The target was a PDZ domain-containing protein from Hexacorallia, and the sequence used may be a single domain of it. PDZ domains are best known for gripping the tail ends of other proteins. The target sequence was: MASSEVFQVVLSGGAPWGFRLQGGKDFRAPLKIAKVEQGSKAERAGIRPNLYVRSINNDPCETMSHGDALNNIKRTGTNLNLLLCK

The binder was a nanobody, numbered here sequentially along the chain rather than by an antibody scheme. The starting design was: QVQLVESGGGSVQAGGSLRLSCAASGVTSPINRQGWFRQAPGKQREFVAAINVLTGPPYYADSVKGRFTITRDNAKNTMYLQMDSLKPEDTAVYYCNAIVSRNAGYYYEYWGQGTQVTVSS

Folding the sequences together gives this model.
Amino acid sequence: MASSEVFQVVLSGGAPWGFRLQGGKDFRAPLKIAKVEQGSKAERAGIRPNLYVRSINNDPCETMSHGDALNNIKRTGTNLNLLLCK
Amino acid sequence: QVQLVESGGGSVQAGGSLRLSCAASGVTSPINRQGWFRQAPGKQREFVAAINVLTGPPYYADSVKGRFTITRDNAKNTMYLQMDSLKPEDTAVYYCNAIVSRNAGYYYEYWGQGTQVTVSS
């Protein structure tokens, strides 16, 4: 069975993180990074547009509406743990 | 290399039960997450259930909550999906999935070949 790469990014220091999401269960589309602000924590950590988000703080994104994902991110405090793939 | 093999699929009347198994072999690094996805004819593959191996608890799609239970036997590297109160809408090919550590912060994702579940009314 072919494998694919999945990678972890941990952002520190609290919001703002510097990325915007699109998609989610309610849009019938996978959750992914839509935009990354120049100079942001997200950009410096190597986050780029069009990466798929597989988990937020260890919660699988497949069960999340767009709003669920935003709420998960809001609750994170000073560290945000993302599992991403291309 | 990692191989995932599903078993336990079959045909059952609505209201019945089935138990799927997913045996993982060739695993030399820790498994981070295992789960089940399904694909019905003419539909996109959808998430069913997952378990984070170290942190639990399990996660379920809304359509299966209360009816399906995912469990894992750590000693056997085998994951199970107990499917109760089956409905015709549960008819699909069920795929097991695993995310396995490669090195710090990097993982490989593997898929099984699938097992057919058919629920007749």
């Amino acid at each position: 069975m072919a494998s694919s790469e999945v990678f972890q990014v941990v952002l520190s220091g609290g919001a703002p993180w510097g990325f915007r999401l699109q998609g989610g269960k309610d849009f019938r589309a996978p959750l992914k990074i839509a935009k990354v602000e120049q100079g942001s924590k997200a950009e410096r950590a190597g986050i780029r547009p069009n990466l798929y988000v597989r988990s937020i703080n260890n919660d699988p994104c497949e069960t999340m509406s767009h709003g669920d994902a935003l709420n998960n991110i809001k609750r994170t405090g000073t560290n945000l743990n993302l599992l991403l793939c291309k | 290399q990692v191989q995932l093999v599903e078993s336990g699929g079959g045909s059952v009347q609505a209201g019945g039960s089935l138990r799927l198994s997913c045996a993982a072999s060739g695993v030399t690094s820790p498994i981070n997450r295992q789960g089940w996805f399904r694909q019905a004819p003419g539909k996109q593959r959808e998430f069913v259930a997952a378990i984070n191996v170290l942190t639990g608890p399990p996660y379920y799609a809304d359509s299966v909550k209360g009816r399906f239970t995912i469990t894992r036997d750590n000693a056997k590297n085998t994951m199970y999906l107990q499917m109760d109160s089956l409905k015709p809408e549960d008819t699909a090919v069920y795929y097991c999935n695993a995310i396995v550590s490669r090195n710090a912060g990097y993982y490989y994702e593997y898929w099984g070949q699938g097992t057919q579940v058919t629920v007749s009314s």

No binding was measured: both the structures and the judgments of better or worse came from computed models of the complex and the interface scores given to them. In the modelled starting complex, the third binding loop (CDR3) lay along the target's first strand. Binder residues G105, Y107 and E109 made backbone-to-backbone hydrogen bonds with target residues Q8, V6 and S4. Around this ladder, binder Y107 also packed against target V6 and L83, Y106 against F7, Y108 against S3 and E5, and Y110 against S3, while R102 formed a salt bridge with E5 and E109 another with R54. The rest of the nanobody covered a second patch, target residues 58 to 63. There N52 of CDR2 used its side chain to hydrogen-bond the backbone of N58, Y59 engaged D59 and P60, and the framework residues F37 and F47 rested on E62, with F47 also reaching T63. R33 of CDR1 packed on P60 but sat near the like charge of R54. At the edge, binder D62 paired with target K25. This design was the first current lead.

The first mutant carried Y107F in CDR3. Y107 held V6 through its backbone and packed on V6 and L83 with its ring. The mutant was classified, by prediction, as affinity-neutral, and the current lead was retained. F107 kept all of those contacts. The substitution removed only a hydroxyl, which had no listed partner on the target, so the aromatic ring probably did most of the side chain's work.

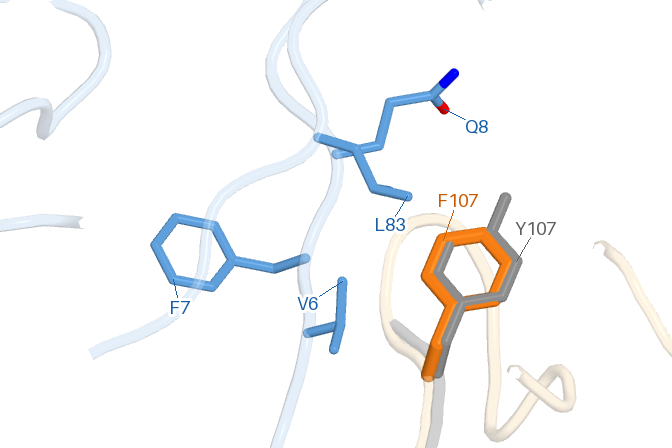
Close-up of Y107F with target residues V6, F7, Q8 and L83; the old side chain is gray, the new one orange and the target blue. Only one of the repeated predictions is pictured each time, with dashes for its possible hydrogen bonds; the text follows the consensus of the predictions, so the two can differ.

The next mutant was R102S, also in CDR3, where R102 formed a salt bridge with target E5. In this variant the bond with the target was predicted to be weaker than in the current lead, which was retained. The model did not settle on a reliable placement, so no new contacts could be read. Serine is short and uncharged and cannot pair with E5, which may account for the loss.

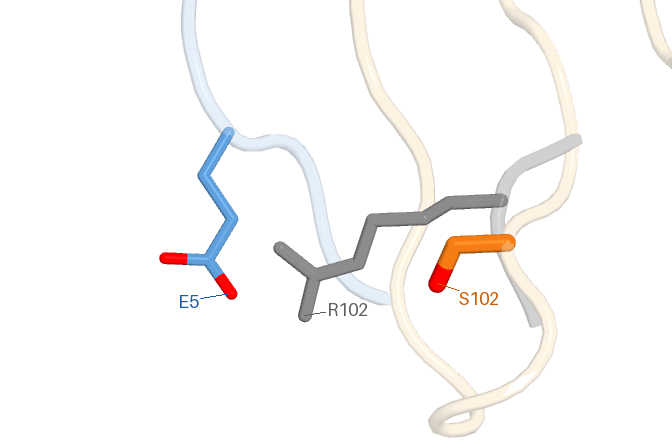
Close-up of R102S with target residue E5.

R33V followed, in CDR1. R33 packed on P60 and lay close to R54, an apparently unfavorable pairing of positive charges. The predicted binding change was nevertheless a decrease, and R33 stayed. With no dependable pose for V33, the contacts did not explain the result; valine is smaller than arginine and may simply have covered less of the surface.

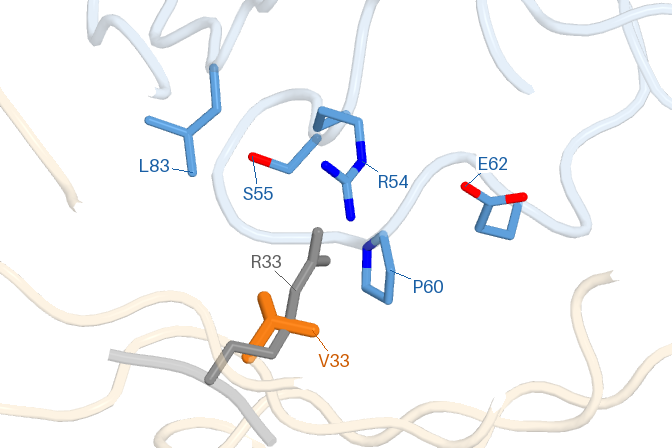
Close-up of R33V with target residues R54, S55, P60, E62 and L83.

A double mutant then combined Y106Q and Y107H. In the current lead Y106 packed on F7, while Y107 paired with the backbone of V6 and packed on V6 and L83. The model scored the pair as detrimental, and neither substitution was carried forward. The new side chains could not be placed with confidence. Both changes replaced a large aromatic residue with a more polar one beside nonpolar target residues, a plausible cost, though the two effects could not be separated.

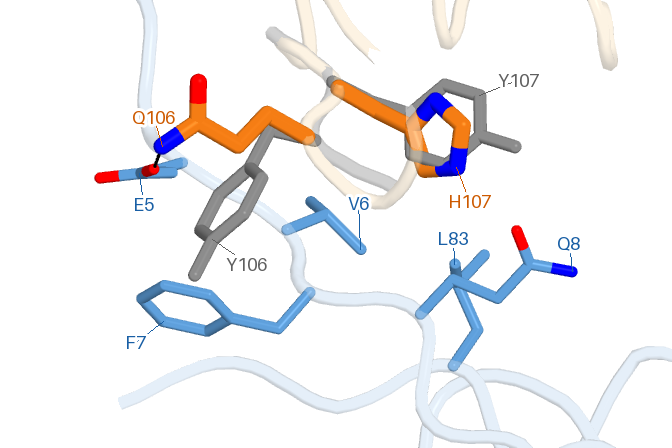
Close-up of Y106Q and Y107H with target residues E5, V6, F7, Q8 and L83.

Another double mutant joined R33M to Y107D. R33 still packed on P60 near R54, and Y107 still held V6 and L83. The mutant was predicted to be strongly affinity-reducing, and the current lead was unchanged. Its pose was too uncertain to show what replaced the old contacts. An acidic side chain is poorly suited to the nonpolar surface of V6 and L83, so Y107D may have contributed, but R33M was never tested alone.

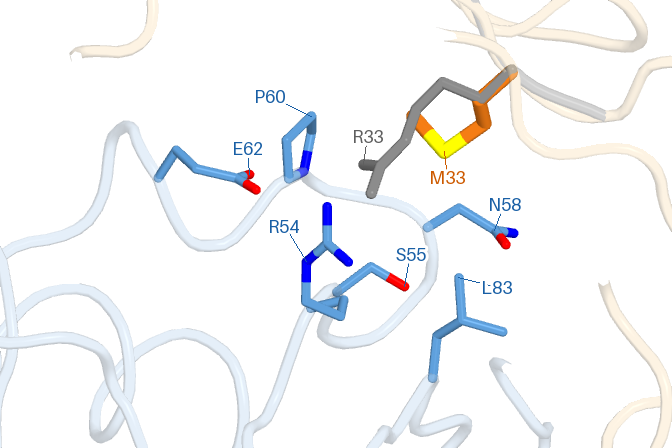
Close-up of R33M, laid onto the earlier design's pose, with target residues R54, S55, N58, P60, E62 and L83.

R33I was next combined with G105N. R33 had the same neighbors as before, and G105 made a backbone-to-backbone hydrogen bond with Q8. The bond with the target was predicted to be weaker than in the current lead, which again stood. Neither new residue had a trustworthy position. Isoleucine gave up arginine's charge and asparagine put a side chain where there had been none; either change, or both, could have been responsible.

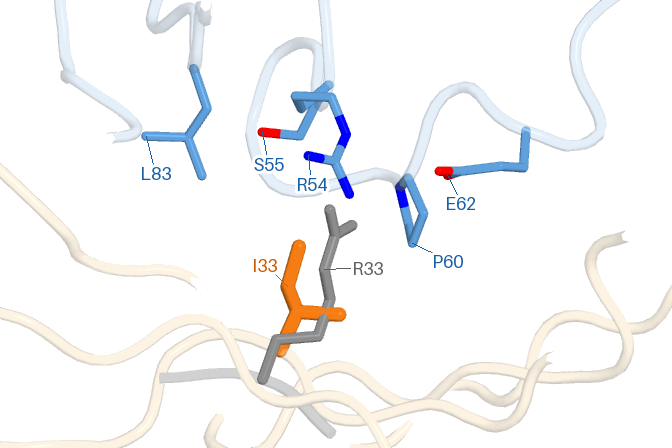
Close-up of R33I with target residues R54, S55, P60, E62 and L83.

The G105I mutant tested the glycine position by itself, again replacing the residue whose backbone was bonded to that of Q8. The predicted binding change was a decrease, and G105 was kept. The modelled complex was too unsettled to show whether the bond to Q8 survived. The likely difficulty was bulk, since isoleucine adds a branched side chain at a point where glycine has none.

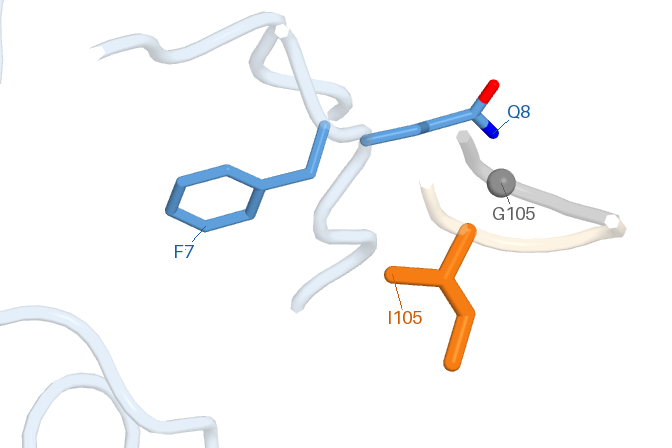
Close-up of G105I with target residues F7 and Q8.

N52I changed CDR2, where the side chain of N52 hydrogen-bonded the backbone of N58. The model's verdict was strongly beneficial, and the N52I mutant became the current lead. I52 gave up that hydrogen bond and packed on P60 instead, while R33 gained a salt bridge with target E62. A nonpolar side chain against proline is a sensible match, and the new charge pair may have added to it.

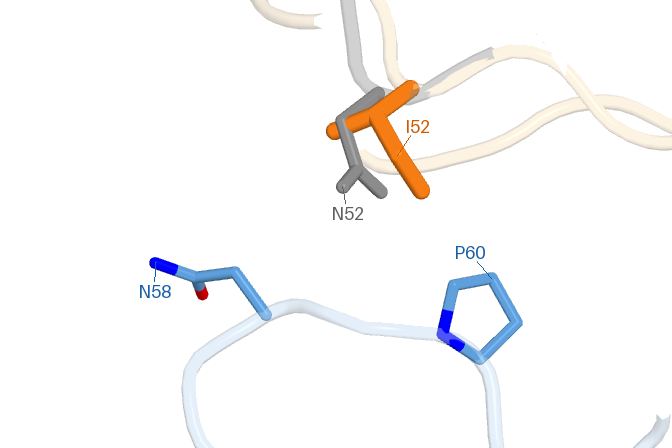
Close-up of N52I with target residues N58 and P60.

On this I52 background, a triple mutant carried N32T, R33Y and G105L. N32 only grazed L83; R33 packed on P60, bridged to E62 and remained near R54; G105 held the backbone of Q8. The mutant was predicted to be strongly affinity-reducing, so the current lead persisted. No new contacts could be assigned reliably. Tyrosine cannot form the salt bridge with E62, and leucine added bulk at the glycine position, but the share of each substitution was unknown.

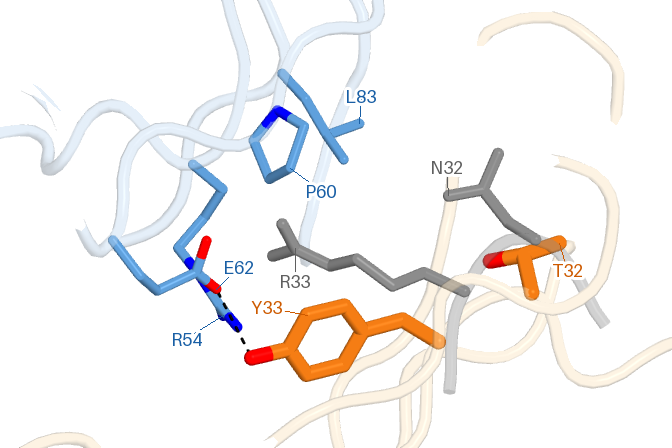
Close-up of N32T and R33Y with target residues R54, P60, E62 and L83.

Y106R replaced the CDR3 tyrosine that packed on F7. In this variant the bond with the target was predicted to be stronger than in the current lead, and Y106R was carried forward. R106 formed a salt bridge with E5 in place of the listed packing on F7. The attraction between opposite charges probably helped, since E5 was within reach of a long, positively charged side chain.

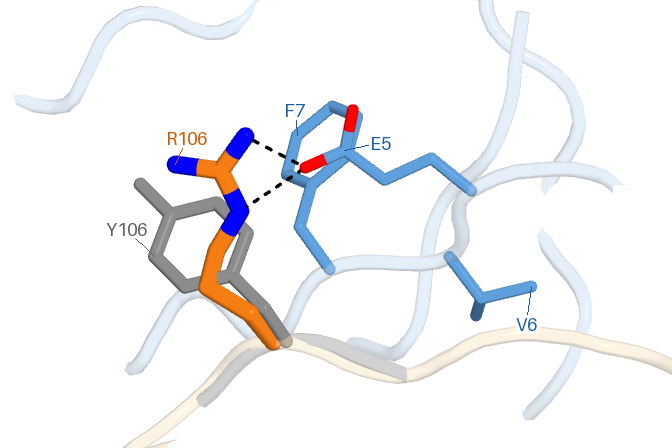
Close-up of Y106R with target residues E5, V6 and F7.

G105V returned to the glycine whose backbone met that of Q8. The predicted binding change was a decrease, and G105 was kept once more. This time the model was clear enough to read, and V105 retained the bond to Q8. The contact list therefore did not explain the loss. Because valine, like isoleucine, has a branched side chain, a cost of added bulk remained the simplest inference.

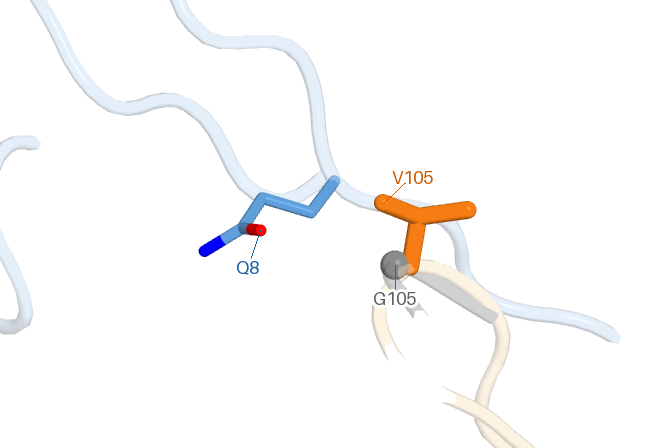
Close-up of G105V with target residue Q8.

The next triple mutant combined P57K in CDR2 with N103R and Y108S in CDR3. Neither P57 nor N103 had a steady target contact, whereas Y108 packed on E5. The model scored the combination as beneficial, and all three substitutions entered the current lead. K57 and R103 still had no steady partner, and S108 merely skimmed S3 and S4. Nearby, R106 gained packing on F7. Trimming Y108 may have made room for that, but no single substitution could be credited.

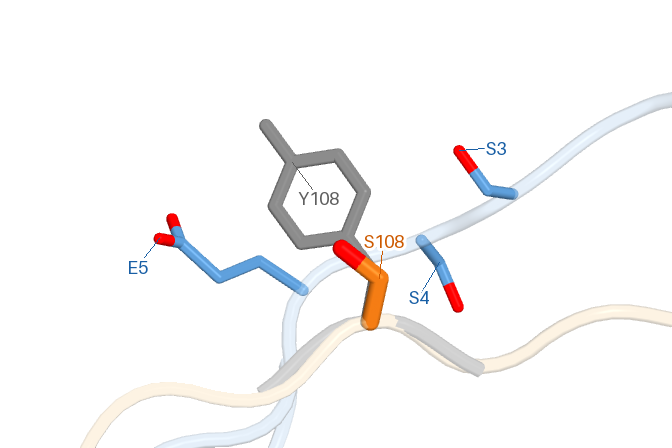
Close-up of Y108S with target residues S3, S4 and E5.

S29L altered a CDR1 residue that had no steady contact with the target. The mutant was classified, again by prediction, as affinity-neutral, and S29 was retained. L29 also made no steady contact. A larger nonpolar side chain probably has little direct influence when nothing on the target is close enough to meet it.

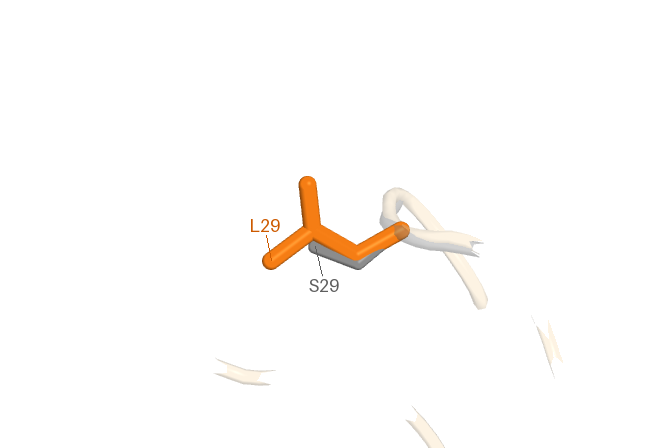
Close-up of S29L, with no target residue close enough to be drawn.

E109R reversed the charge of a CDR3 residue that bonded to the backbone of S4 and formed a salt bridge with R54. The bond with the target was predicted to be much weaker than in the current lead, which was kept. R109 preserved the backbone bond but placed a positive charge near R54. R33 also lost its salt bridge with E62 and its hydrogen bond to the backbone of R54. Replacing attraction with repulsion at R54 was the likely fault.

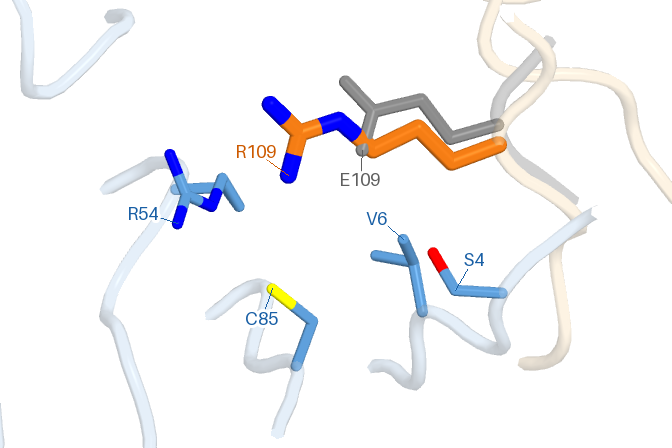
Close-up of E109R with target residues S4, V6, R54 and C85.

A further triple mutant carried N32Y, R102E and Y107N. N32 barely reached L83, R102 had no steady contact in this lead, and Y107 held V6 and L83 as before. The predicted binding change was a large decrease, and none of the three was adopted. Y32 gained hydrogen bonds with S55 and N58 and packed on N58 and L83, while N107 kept its listed contacts. However, R33 lost its bond to the backbone of R54, and R106 lost its packing on F7. Those losses may have outweighed the gains, although their cause could not be isolated.

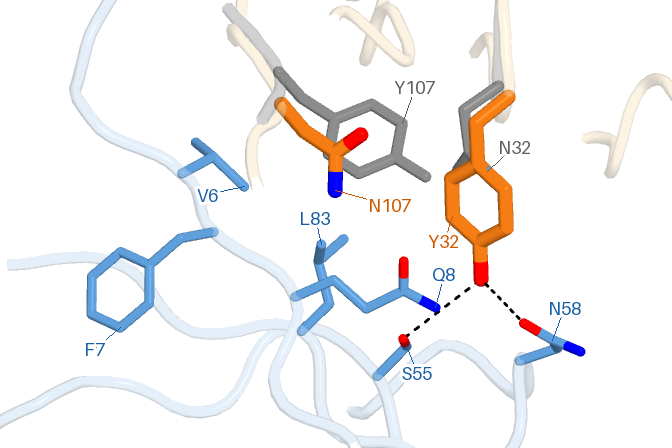
Close-up of N32Y and Y107N with target residues V6, F7, Q8, S55, N58 and L83.

R102K was then tried alone, with R102 still lacking a steady contact in the current lead. The model scored the substitution as inconsequential, and R102 was retained. K102 made no steady contact either. Exchanging one long, positively charged side chain for another probably changed little of what the target experienced.

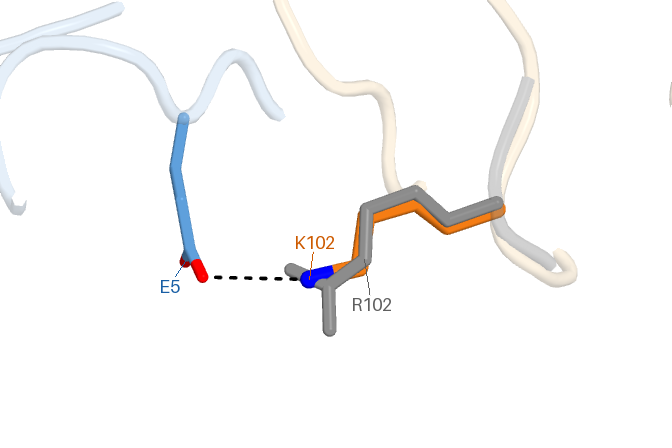
Close-up of R102K with target residue E5.

S101L and R106L were introduced together in CDR3. S101 had no steady contact, while R106 bridged to E5 and packed on F7. The mutant was predicted to be affinity-enhancing, and both substitutions were carried into the current lead. L101 still touched nothing steadily, and L106 packed on E5 and F7 without a salt bridge. Leucine suits the nonpolar face of F7, which may have compensated for the lost charge pair, but a contribution from S101L could not be excluded.

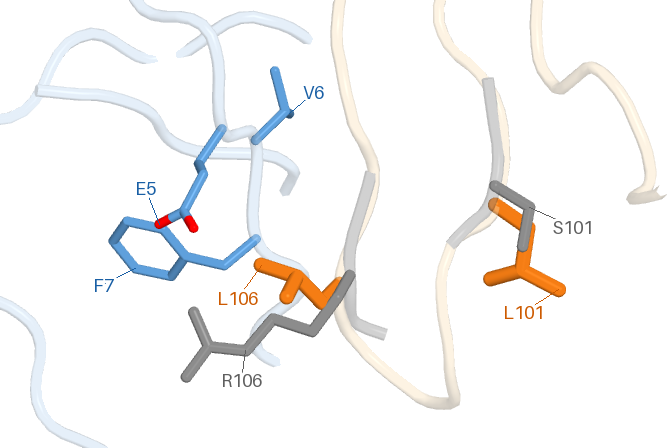
Close-up of S101L and R106L with target residues E5, V6 and F7.

R33I was next paired with S108R. R33 packed on P60, bridged to E62 and hydrogen-bonded the backbone of R54 despite the nearby like charge; S108 only brushed S4. In this variant the bond with the target was predicted to be much weaker than in the current lead, which remained in place. I33 kept only the packing on P60. R108 gained a hydrogen bond and packing with S3 and a salt bridge with E5, E109 gained a hydrogen bond with S4, and W111 gained a backbone-to-backbone bond with A2. Loss of R33's polar contacts may have outweighed these gains, though the two substitutions were not separated.

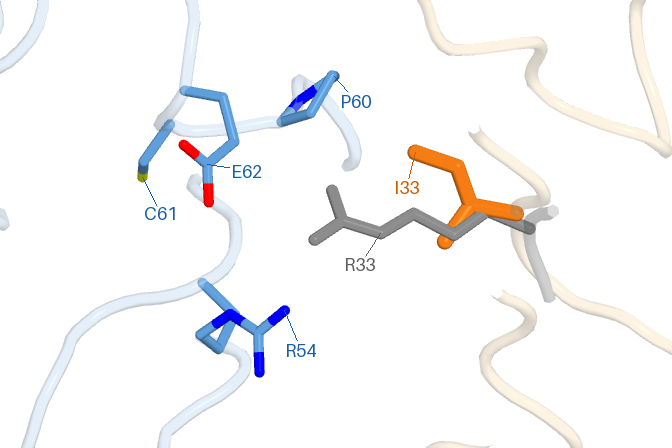
Close-up of R33I with target residues R54, P60, C61 and E62.

The best design overall was therefore the lead containing S101L and R106L, predicted to bind far better than the starting design. It differed from the start by N52I, P57K, S101L, N103R, Y106L and Y108S. Its sequence was: QVQLVESGGGSVQAGGSLRLSCAASGVTSPINRQGWFRQAPGKQREFVAAIIVLTGKPYYADSVKGRFTITRDNAKNTMYLQMDSLKPEDTAVYYCNAIVLRRAGLYSEYWGQGTQVTVSS

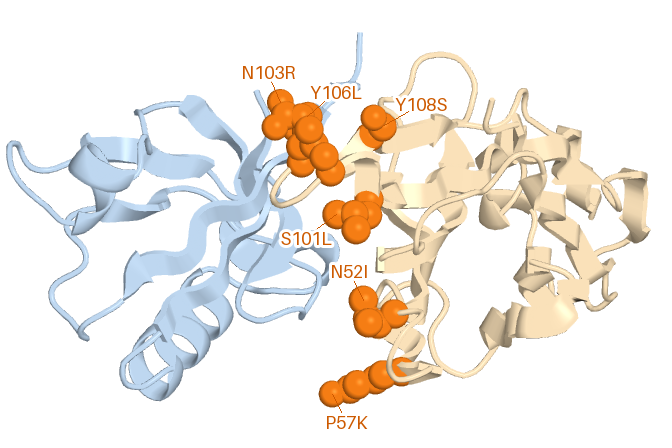
The whole final complex, with the target pale blue, the binder pale orange and the side chains that differ from the start shown as orange spheres.

Taken together, the predictions favored a binder that addressed both patches of this target. Along the first strand, the backbones of G105, Y107 and E109 held Q8, V6 and S4. Position 105 favored glycine: valine and isoleucine were each predicted to be worse alone, and the asparagine and leucine combinations also lost, so side chains there are best avoided. Position 107 favored an aromatic ring over V6 and L83, with tyrosine and phenylalanine nearly equivalent; histidine, aspartate and asparagine appeared only in losing combinations. Position 109 favored an acid facing R54, and arginine was strongly disfavored.

Position 106, beside E5 and F7, tolerated more than one solution. Arginine was predicted to improve on tyrosine, and leucine did better still when introduced with S101L, so either a positive charge for E5 or a nonpolar side chain for F7 could serve. Position 102 favored a long positive side chain: serine was predicted to be worse, lysine equivalent, and the final model again paired R102 with E5.

On the second patch, position 52 favored nonpolar isoleucine against P60, the clearest single gain. Position 33 favored arginine, which could reach E62 and the backbone of R54 as well as P60. Valine was predicted to be worse alone, and methionine, isoleucine and tyrosine failed in combinations, so the case against those three is less certain. Y59 on D59 and P60, F47 on E62 and T63, and binder D62 on K25 completed the patch, but they were never varied, so their importance rests on modelled contacts alone. The benefit of P57K, N103R and Y108S likewise belongs to the set. Finally, extra contacts were no guarantee of a better prediction: N32Y and S108R both gained them within mutants that lost heavily, which favors protecting the R33 and E109 interactions before adding new ones.